Engineer: The target is a DUF1349 domain-containing protein from Lewinellaceae, possibly a single domain of it: MKIRSSSARGNFKIMNGNWEVVELQFEKWYSHKAVARYRGQQIEICPKGFWSNRFEIIKNGKQIGFIKFEWKGGMVLQLEDADGQMHRYVMKPKGVLKFRFELTNEAGELLLALRADGKWYNPGMSYAIERTEQELPFDEAEFLLYCGFTARVQMQQMAA

The starting design is a 64-residue minibinder: GASPAERAFIERLLREYHERYLREKDDEGPPEDFEAFARAFRAGRFLVALGHFLHNLAEWRRAQ

Backbone model:
């Protein structure tokens, strides 16, 4: 799968080959409020408040996790799986010209990377997904929605 | 670089955000002076506020 930018507002699609699986749509590029509908479920990512660096992940009206800035560096993605177990991941930027985000678990093991489009002259932020052999207890397209949002907000913080 | 006008606008907007932060914060810490606030703000401590700040800056640039 890959992440493809789909608008100047910051919308992006999770692609399986040439087929769109799901799209995350932003209300406004600067509000960081986004929605998707996936497999009959409503997914919302909403900022907790104006002075917060925390975004709640809400699935069918229930908070299942959050995304936040970690003061010691990186972004944290935390998600509840189907069994109610919480999983914590850290995303960190890597590289300069071949920019990528690396996602690790709490043990520091690499799970996946969002590698920026190899065409550095492209204006949109699209990512190829590089998976390790590590299994994840989440639907892959849904998980990549959260990774894509995490990468987007981290890019904005780095651009400041 | 930013022009003198752009730098002045950025500082004005940061000072407005600092005043708003002092009014709206609900933490137990002492009030941060402007320089400490500006360092934290530039470091991305307030991602939502930063998004709105960048939007306001973009709107100001378009109006020039």
């Amino acid at each position: 799968m890959k992440i493809r930018s789909s608008s100047a507002r910051g919308n992006f699609k999770i692609m399986n080959g040439n087929w769109e699986v799901v799209e995350l749509q932003f209300e406004k590029w600067y509000s960081h409020k986004a929605v998707a509908r996936y497999r009959g479920q409503q997914i919302e990512i909403c900022p907790k408040g104006f002075w917060s660096n925390r975004f709640e992940i809400i699935k069918n009206g229930k908070q299942i996790g959050f995304i936040k800035f970690e003061w010691k560096g990186g972004m944290v993605l935390q998600l509840e799986d189907a069994d109610g177990q919480m999983h914590r991941y850290v995303m960190k930027p890597k590289g300069v010209l071949k920019f990528r985000f690396e996602l690790t678990n709490e043990a520091g093991e690499l799970l996946l990377a969002l590698r920026a489009d190899g065409k550095w002259y492209n204006p949109g932020m699209s990512y190829a997904i590089e998976r390790t052999e590590q299994e994840l207890p989440f639907d892959e397209a849904e998980f990549l929605l959260y990774c894509g949002f995490t990468a987007r907000v981290q890019m904005q913080q780095m651009a400041a | 670089g930013a022009s003198p006008a752009e730098r002045a606008f950025i500082e004005r907007l940061l000072r407005e955000y600092h005043e708003r932060y002092l009014r709206e914060k609900d933490d137990e810490g002492p009030p941060e002076d402007f320089e400490a606030f500006a360092r934290a703000f530039r470091a991305g401590r307030f991602l939502v506020a930063l998004g709105h700040f960048l939007h306001n800056l973009a709107e100001w640039r378009r109006a020039q």

Where do they meet?

Analyst: Mainly at aromatic target loops carrying W29, Y30, F50 and W51. Binder helices 1 and 2 gather around target W51, while helix 3 lies against both loops, target F55, Q157 and A160. All structures and changes in binding here are computational predictions, unconfirmed by measurement.

Engineer: What do R45->E and F46->M do?

Analyst: They are predicted to destabilize the complex greatly. In the original binder loop, R45 grazes target N53 and F46 rests on target W51. The mutant has no reliable pose, so charge reversal and loss of the ring both remain possible causes.

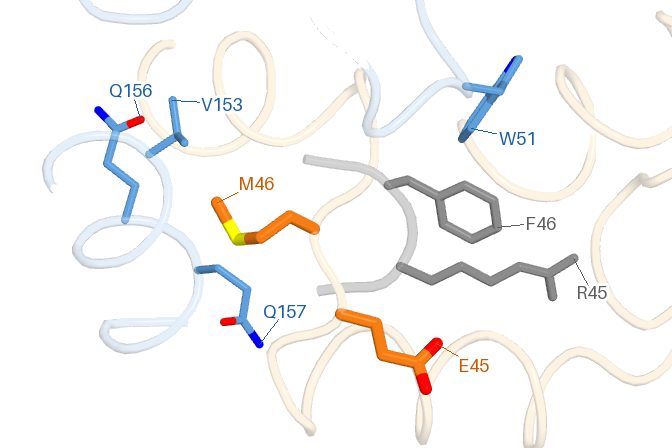
R45->E and F46->M overlaid on the earlier pose near target W51 and Q157, with old side chains gray, new ones orange and target residues blue. Each close-up shows one of several predicted models, with close polar atoms joined by dashes; a bond that most other predictions lack is treated as absent in the text.

Engineer: And R45->Y with L47->P?

Analyst: This pair is predicted to stabilize the complex, making the mutant the current lead. Binder Y45 reaches target F69 and W71. At the start of helix 3, binder P47 keeps leucine's contacts with target N53 and F55, gives up M75 and Q157, and adds a backbone hydrogen bond to Q156. Binder G44 and L50 also gain contacts with target Q157. Proline may steady the helix's first turn, but neither mutation is tested alone.

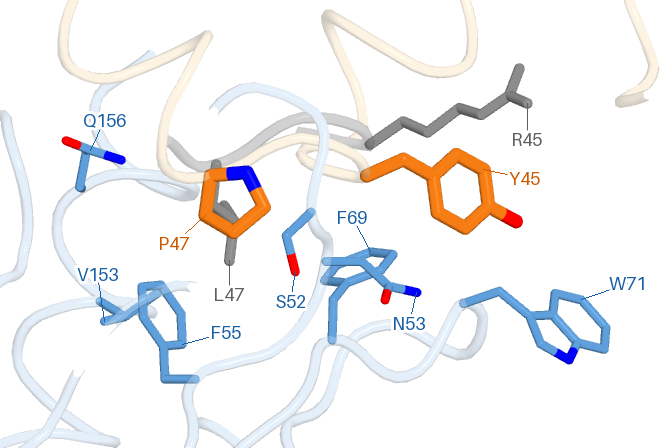
R45->Y and L47->P with target N53, F55, F69 and W71.

Engineer: What about F41->L with Y45->R?

Analyst: Predicted stability is about unchanged, so the current lead stays. Binder position 41 lets go of target W51, and arginine keeps target W71 but not F69. New contacts, including binder E24 against target W51, may compensate.

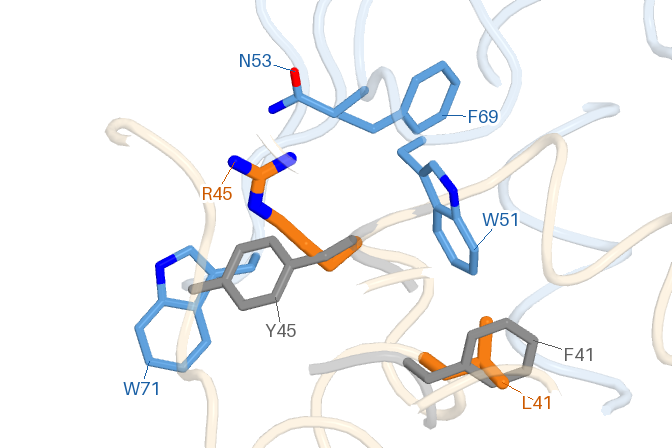
F41->L and Y45->R with target W51, F69 and W71.

Engineer: How does P47->N with A49->Y fare?

Analyst: It is predicted to destabilize the complex severely, leaving no dependable pose. Binder A49 nestles against target F50 and W51 and bonds backbone to backbone with F50. Tyrosine may not fit there, though losing proline could also matter.

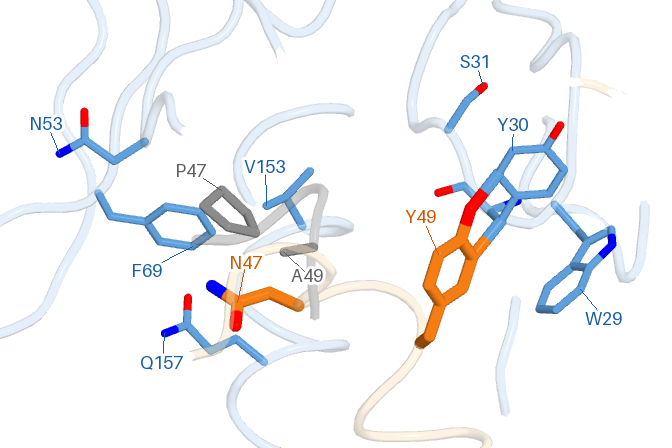
P47->N and A49->Y with target W29, Y30 and N53.

Engineer: Y21->L and H52->L?

Analyst: A large destabilization is predicted. In the current lead, binder Y21 meets target W51, and binder H52 meets target Y30 and F50. The mutant cannot be placed confidently; perhaps leucine substitutes poorly for flat rings among these aromatics.

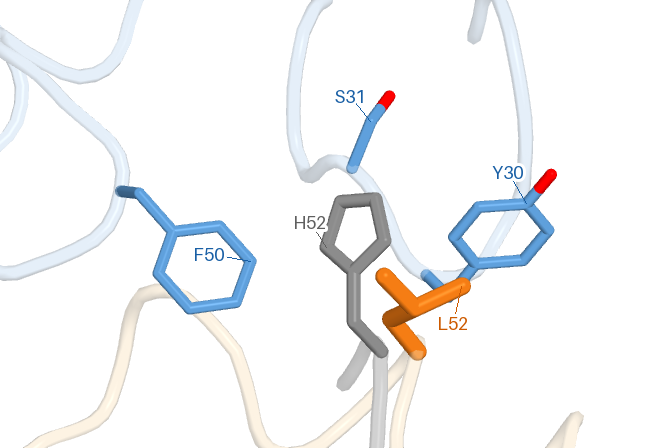
H52->L overlaid on the earlier pose beside target Y30, S31 and F50.

Engineer: What happens with F41->D and P47->A?

Analyst: They are predicted to destabilize the complex strongly, and no clear pose emerges. Aspartate puts a charge where phenylalanine touched target W51, while alanine removes the ring lying against target N53 and F55. Either could be costly.

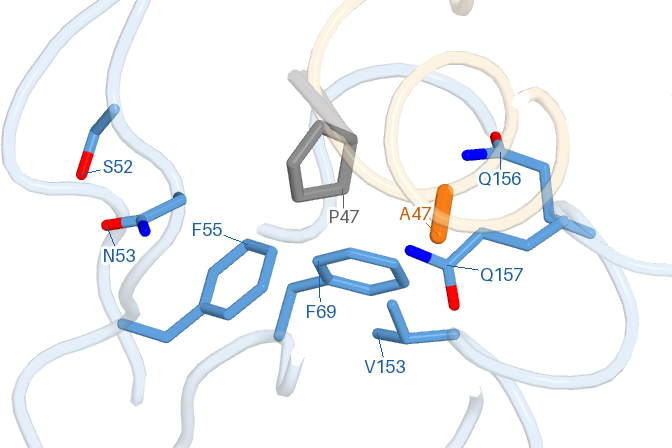
P47->A overlaid on the earlier pose near target N53, F55 and Q156.

Engineer: And F41->Y with H55->P?

Analyst: This mutant is predicted to destabilize the complex sharply, and its placement is uncertain. Binder H55 lies against target W29 and Y30 from within helix 3, where proline could break the helical hydrogen bonding. The added hydroxyl near target W51 may contribute too.

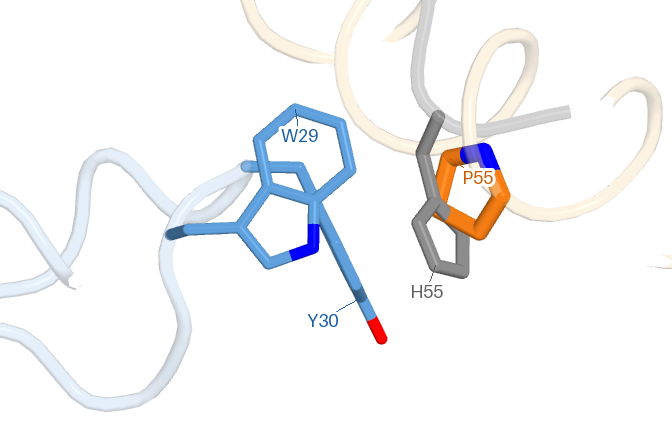
H55->P with target W29 and Y30.

Engineer: What of F37->L, A43->S and L50->N?

Analyst: Together they are predicted to destabilize the complex greatly. Binder position 37 loses target W51, and position 43 loses a faint touch on target F69. Binder L50 packed against target Q157 and A160, whereas asparagine only brushes A160. Reduced nonpolar packing is a plausible cause.

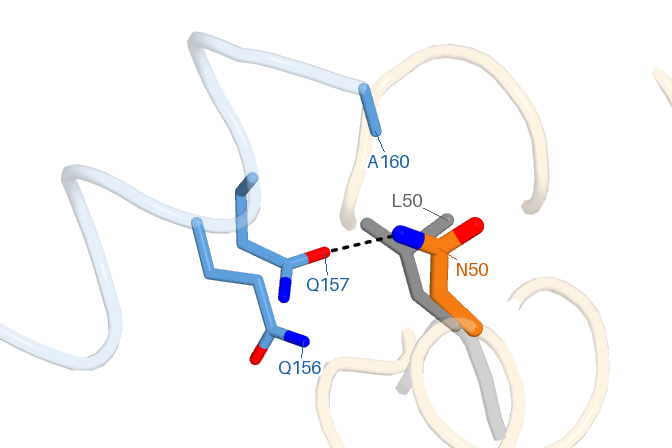
L50->N with target Q156, Q157 and A160.

Engineer: Suppose K25->R joins F41->L and Y45->R?

Analyst: The complex is predicted to be about as stable as with the current lead, which stays. Again the mutated positions lose target W51 and F69. Binder loop position 25 makes no lasting target contact as either residue, and adding its mutation makes no evident difference.

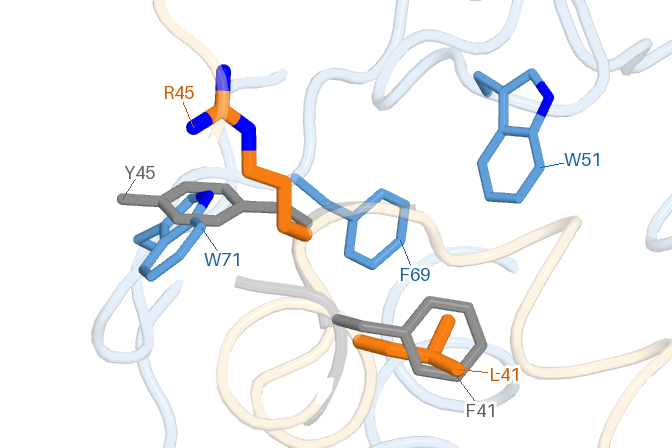
F41->L and Y45->R beside target W51, F69 and W71.

Engineer: R20->L with G44->S?

Analyst: The prediction is a greatly destabilized complex, without a trustworthy pose. Binder R20 lies along target F50 and W51, and binder G44 hydrogen-bonds through its backbone to target Q157. Leucine may lack arginine's reach, or the loop may need glycine's flexibility.

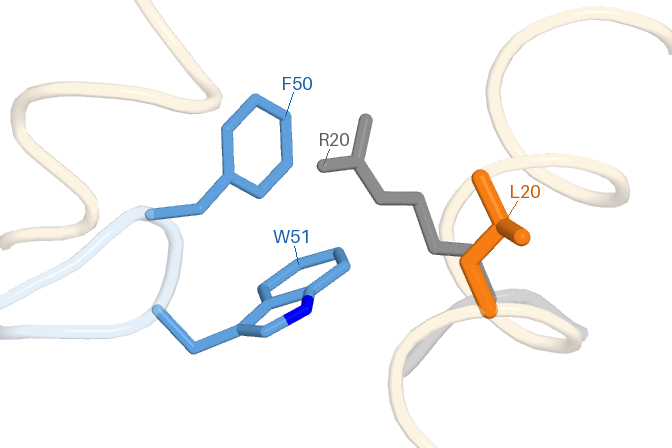
R20->L overlaid on the earlier pose beside target F50 and W51.

Engineer: How about P47->A with A49->H?

Analyst: These are predicted to destabilize the complex severely, and the new contacts are unclear. As with tyrosine, histidine may crowd the backbone bond to target F50, but this mutant also lacks the proline.

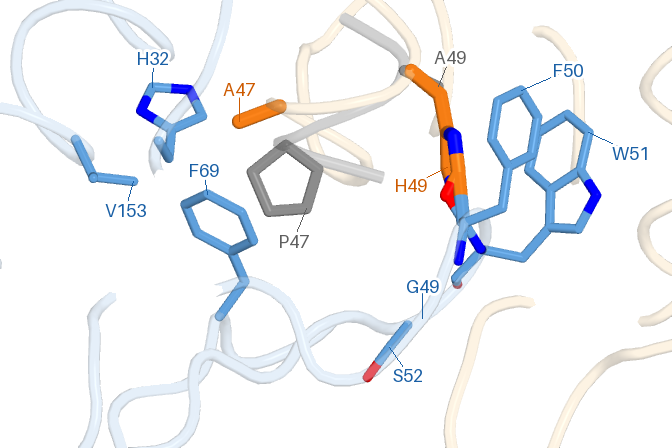
P47->A and A49->H with target H32, F50 and W51.

Engineer: And F37->L with G44->L?

Analyst: Strong destabilization is predicted, with no settled pose. One mutation removes a ring touching target W51; the other adds bulk where the binder backbone bonds to target Q157. Their effects cannot be separated.

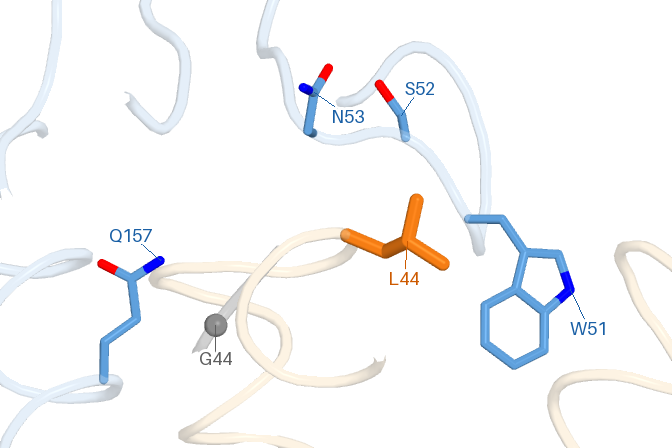
G44->L overlaid on the earlier pose near target W51, N53 and Q157.

Engineer: What do Y21->M, F41->M and A49->G give?

Analyst: They are predicted to destabilize the complex heavily. All three original residues touch target W51, and the mutant finds no convincing pose. Losing two rings and a methyl group may dismantle that cradle, and glycine may loosen helix 3.

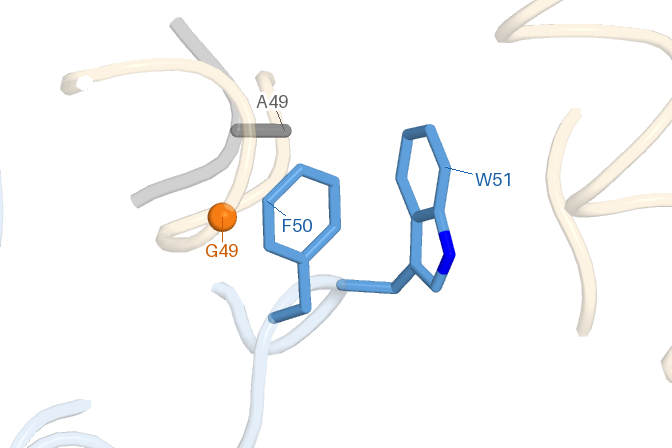
A49->G overlaid on the earlier pose beside target F50 and W51.

Engineer: L50->M and G51->N?

Analyst: This pair is predicted to destabilize the complex greatly. Methionine keeps target Q157 but loses A160. Asparagine presses against target Y30 and H32, where glycine only skimmed the surface. Backbone bonds to target Q156 and Q157 vanish as one to H32 appears, suggesting that helix 3 shifts.

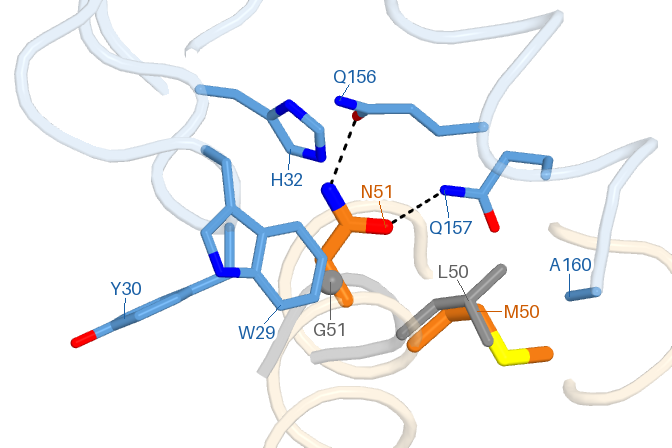
L50->M and G51->N with target Y30, H32, Q157 and A160.

Engineer: What about A2->P, K25->R and Y45->R?

Analyst: The combination is predicted to stabilize the complex and becomes the current lead. Binder positions 2 and 25 have no persistent target contact before or after. Binder R45 keeps target W71 without F69, and binder P47 loses its bond to target Q156. These contacts do not explain the gain.

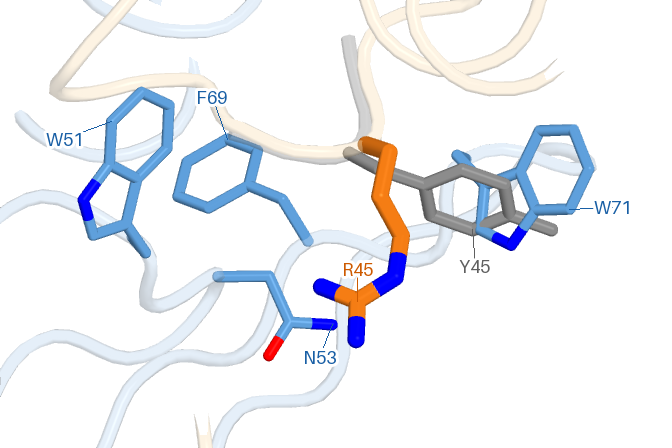
Y45->R with target W51, N53, F69 and W71.

Engineer: And G44->S with F46->Y?

Analyst: They are predicted to destabilize the complex strongly. Glycine only grazed target W71 and Q157; serine bonds to the backbone of target V153 and touches Q154. Tyrosine keeps target W51 and adds W71. However, binder L50 loses target Q157 and binder L54 loses target A160, so the loop's gains may come at helix 3's expense.

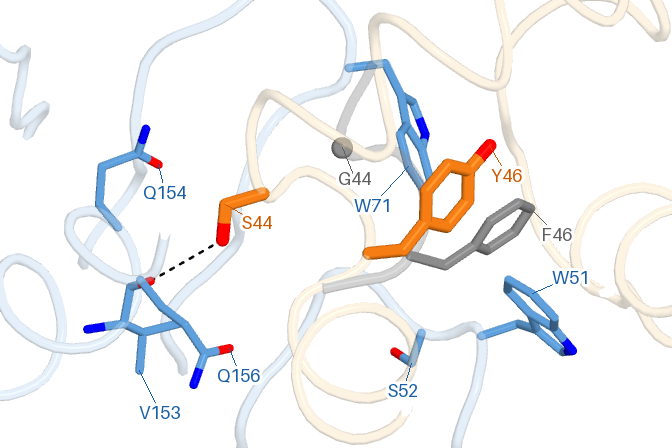
G44->S and F46->Y with target W51, W71, V153 and Q154.

Engineer: Which design is best overall?

Analyst: The one carrying A2->P, K25->R and L47->P, with position 45 back to arginine: GPSPAERAFIERLLREYHERYLRERDDEGPPEDFEAFARAFRAGRFPVALGHFLHNLAEWRRAQ

It is predicted to stabilize the complex greatly relative to the start, with a confidently modelled interface.

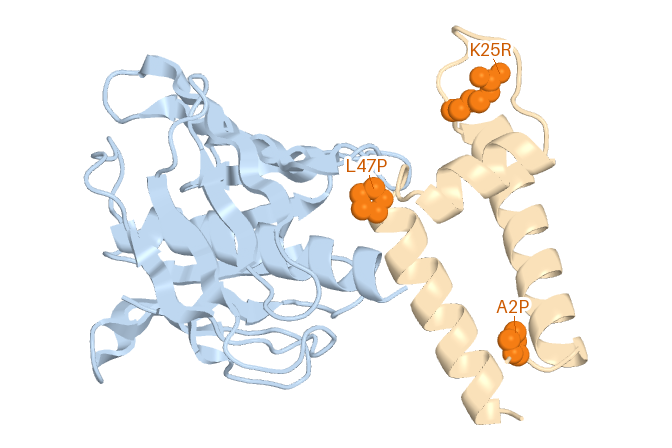
The final complex, with the target pale blue, the binder pale orange and side chains differing from the start as orange spheres.

Engineer: So what does this target want from a binder?

Analyst: The predictions favor surrounding target W51 with binder aromatics Y17, Y21, F37 and F46, plus long R20 and hydrogen-bonding E24. On binder helix 3, they favor proline at 47, nonpolar V48, and a small alanine at 49 bonding to the backbone of target F50. Binder leucines 50 and 54 cover the region around target A160, while histidines 52 and 55 meet the target's W29 and Y30 loop. Binder position 45 accepts arginine or tyrosine against target W71.

They disfavor replacing binder glycines 44 and 51, resizing A49, stripping several rings from around target W51, placing a charge at binder position 41, or putting proline deep in helix 3. Because the mutations come in groups, these single-position preferences remain inferences.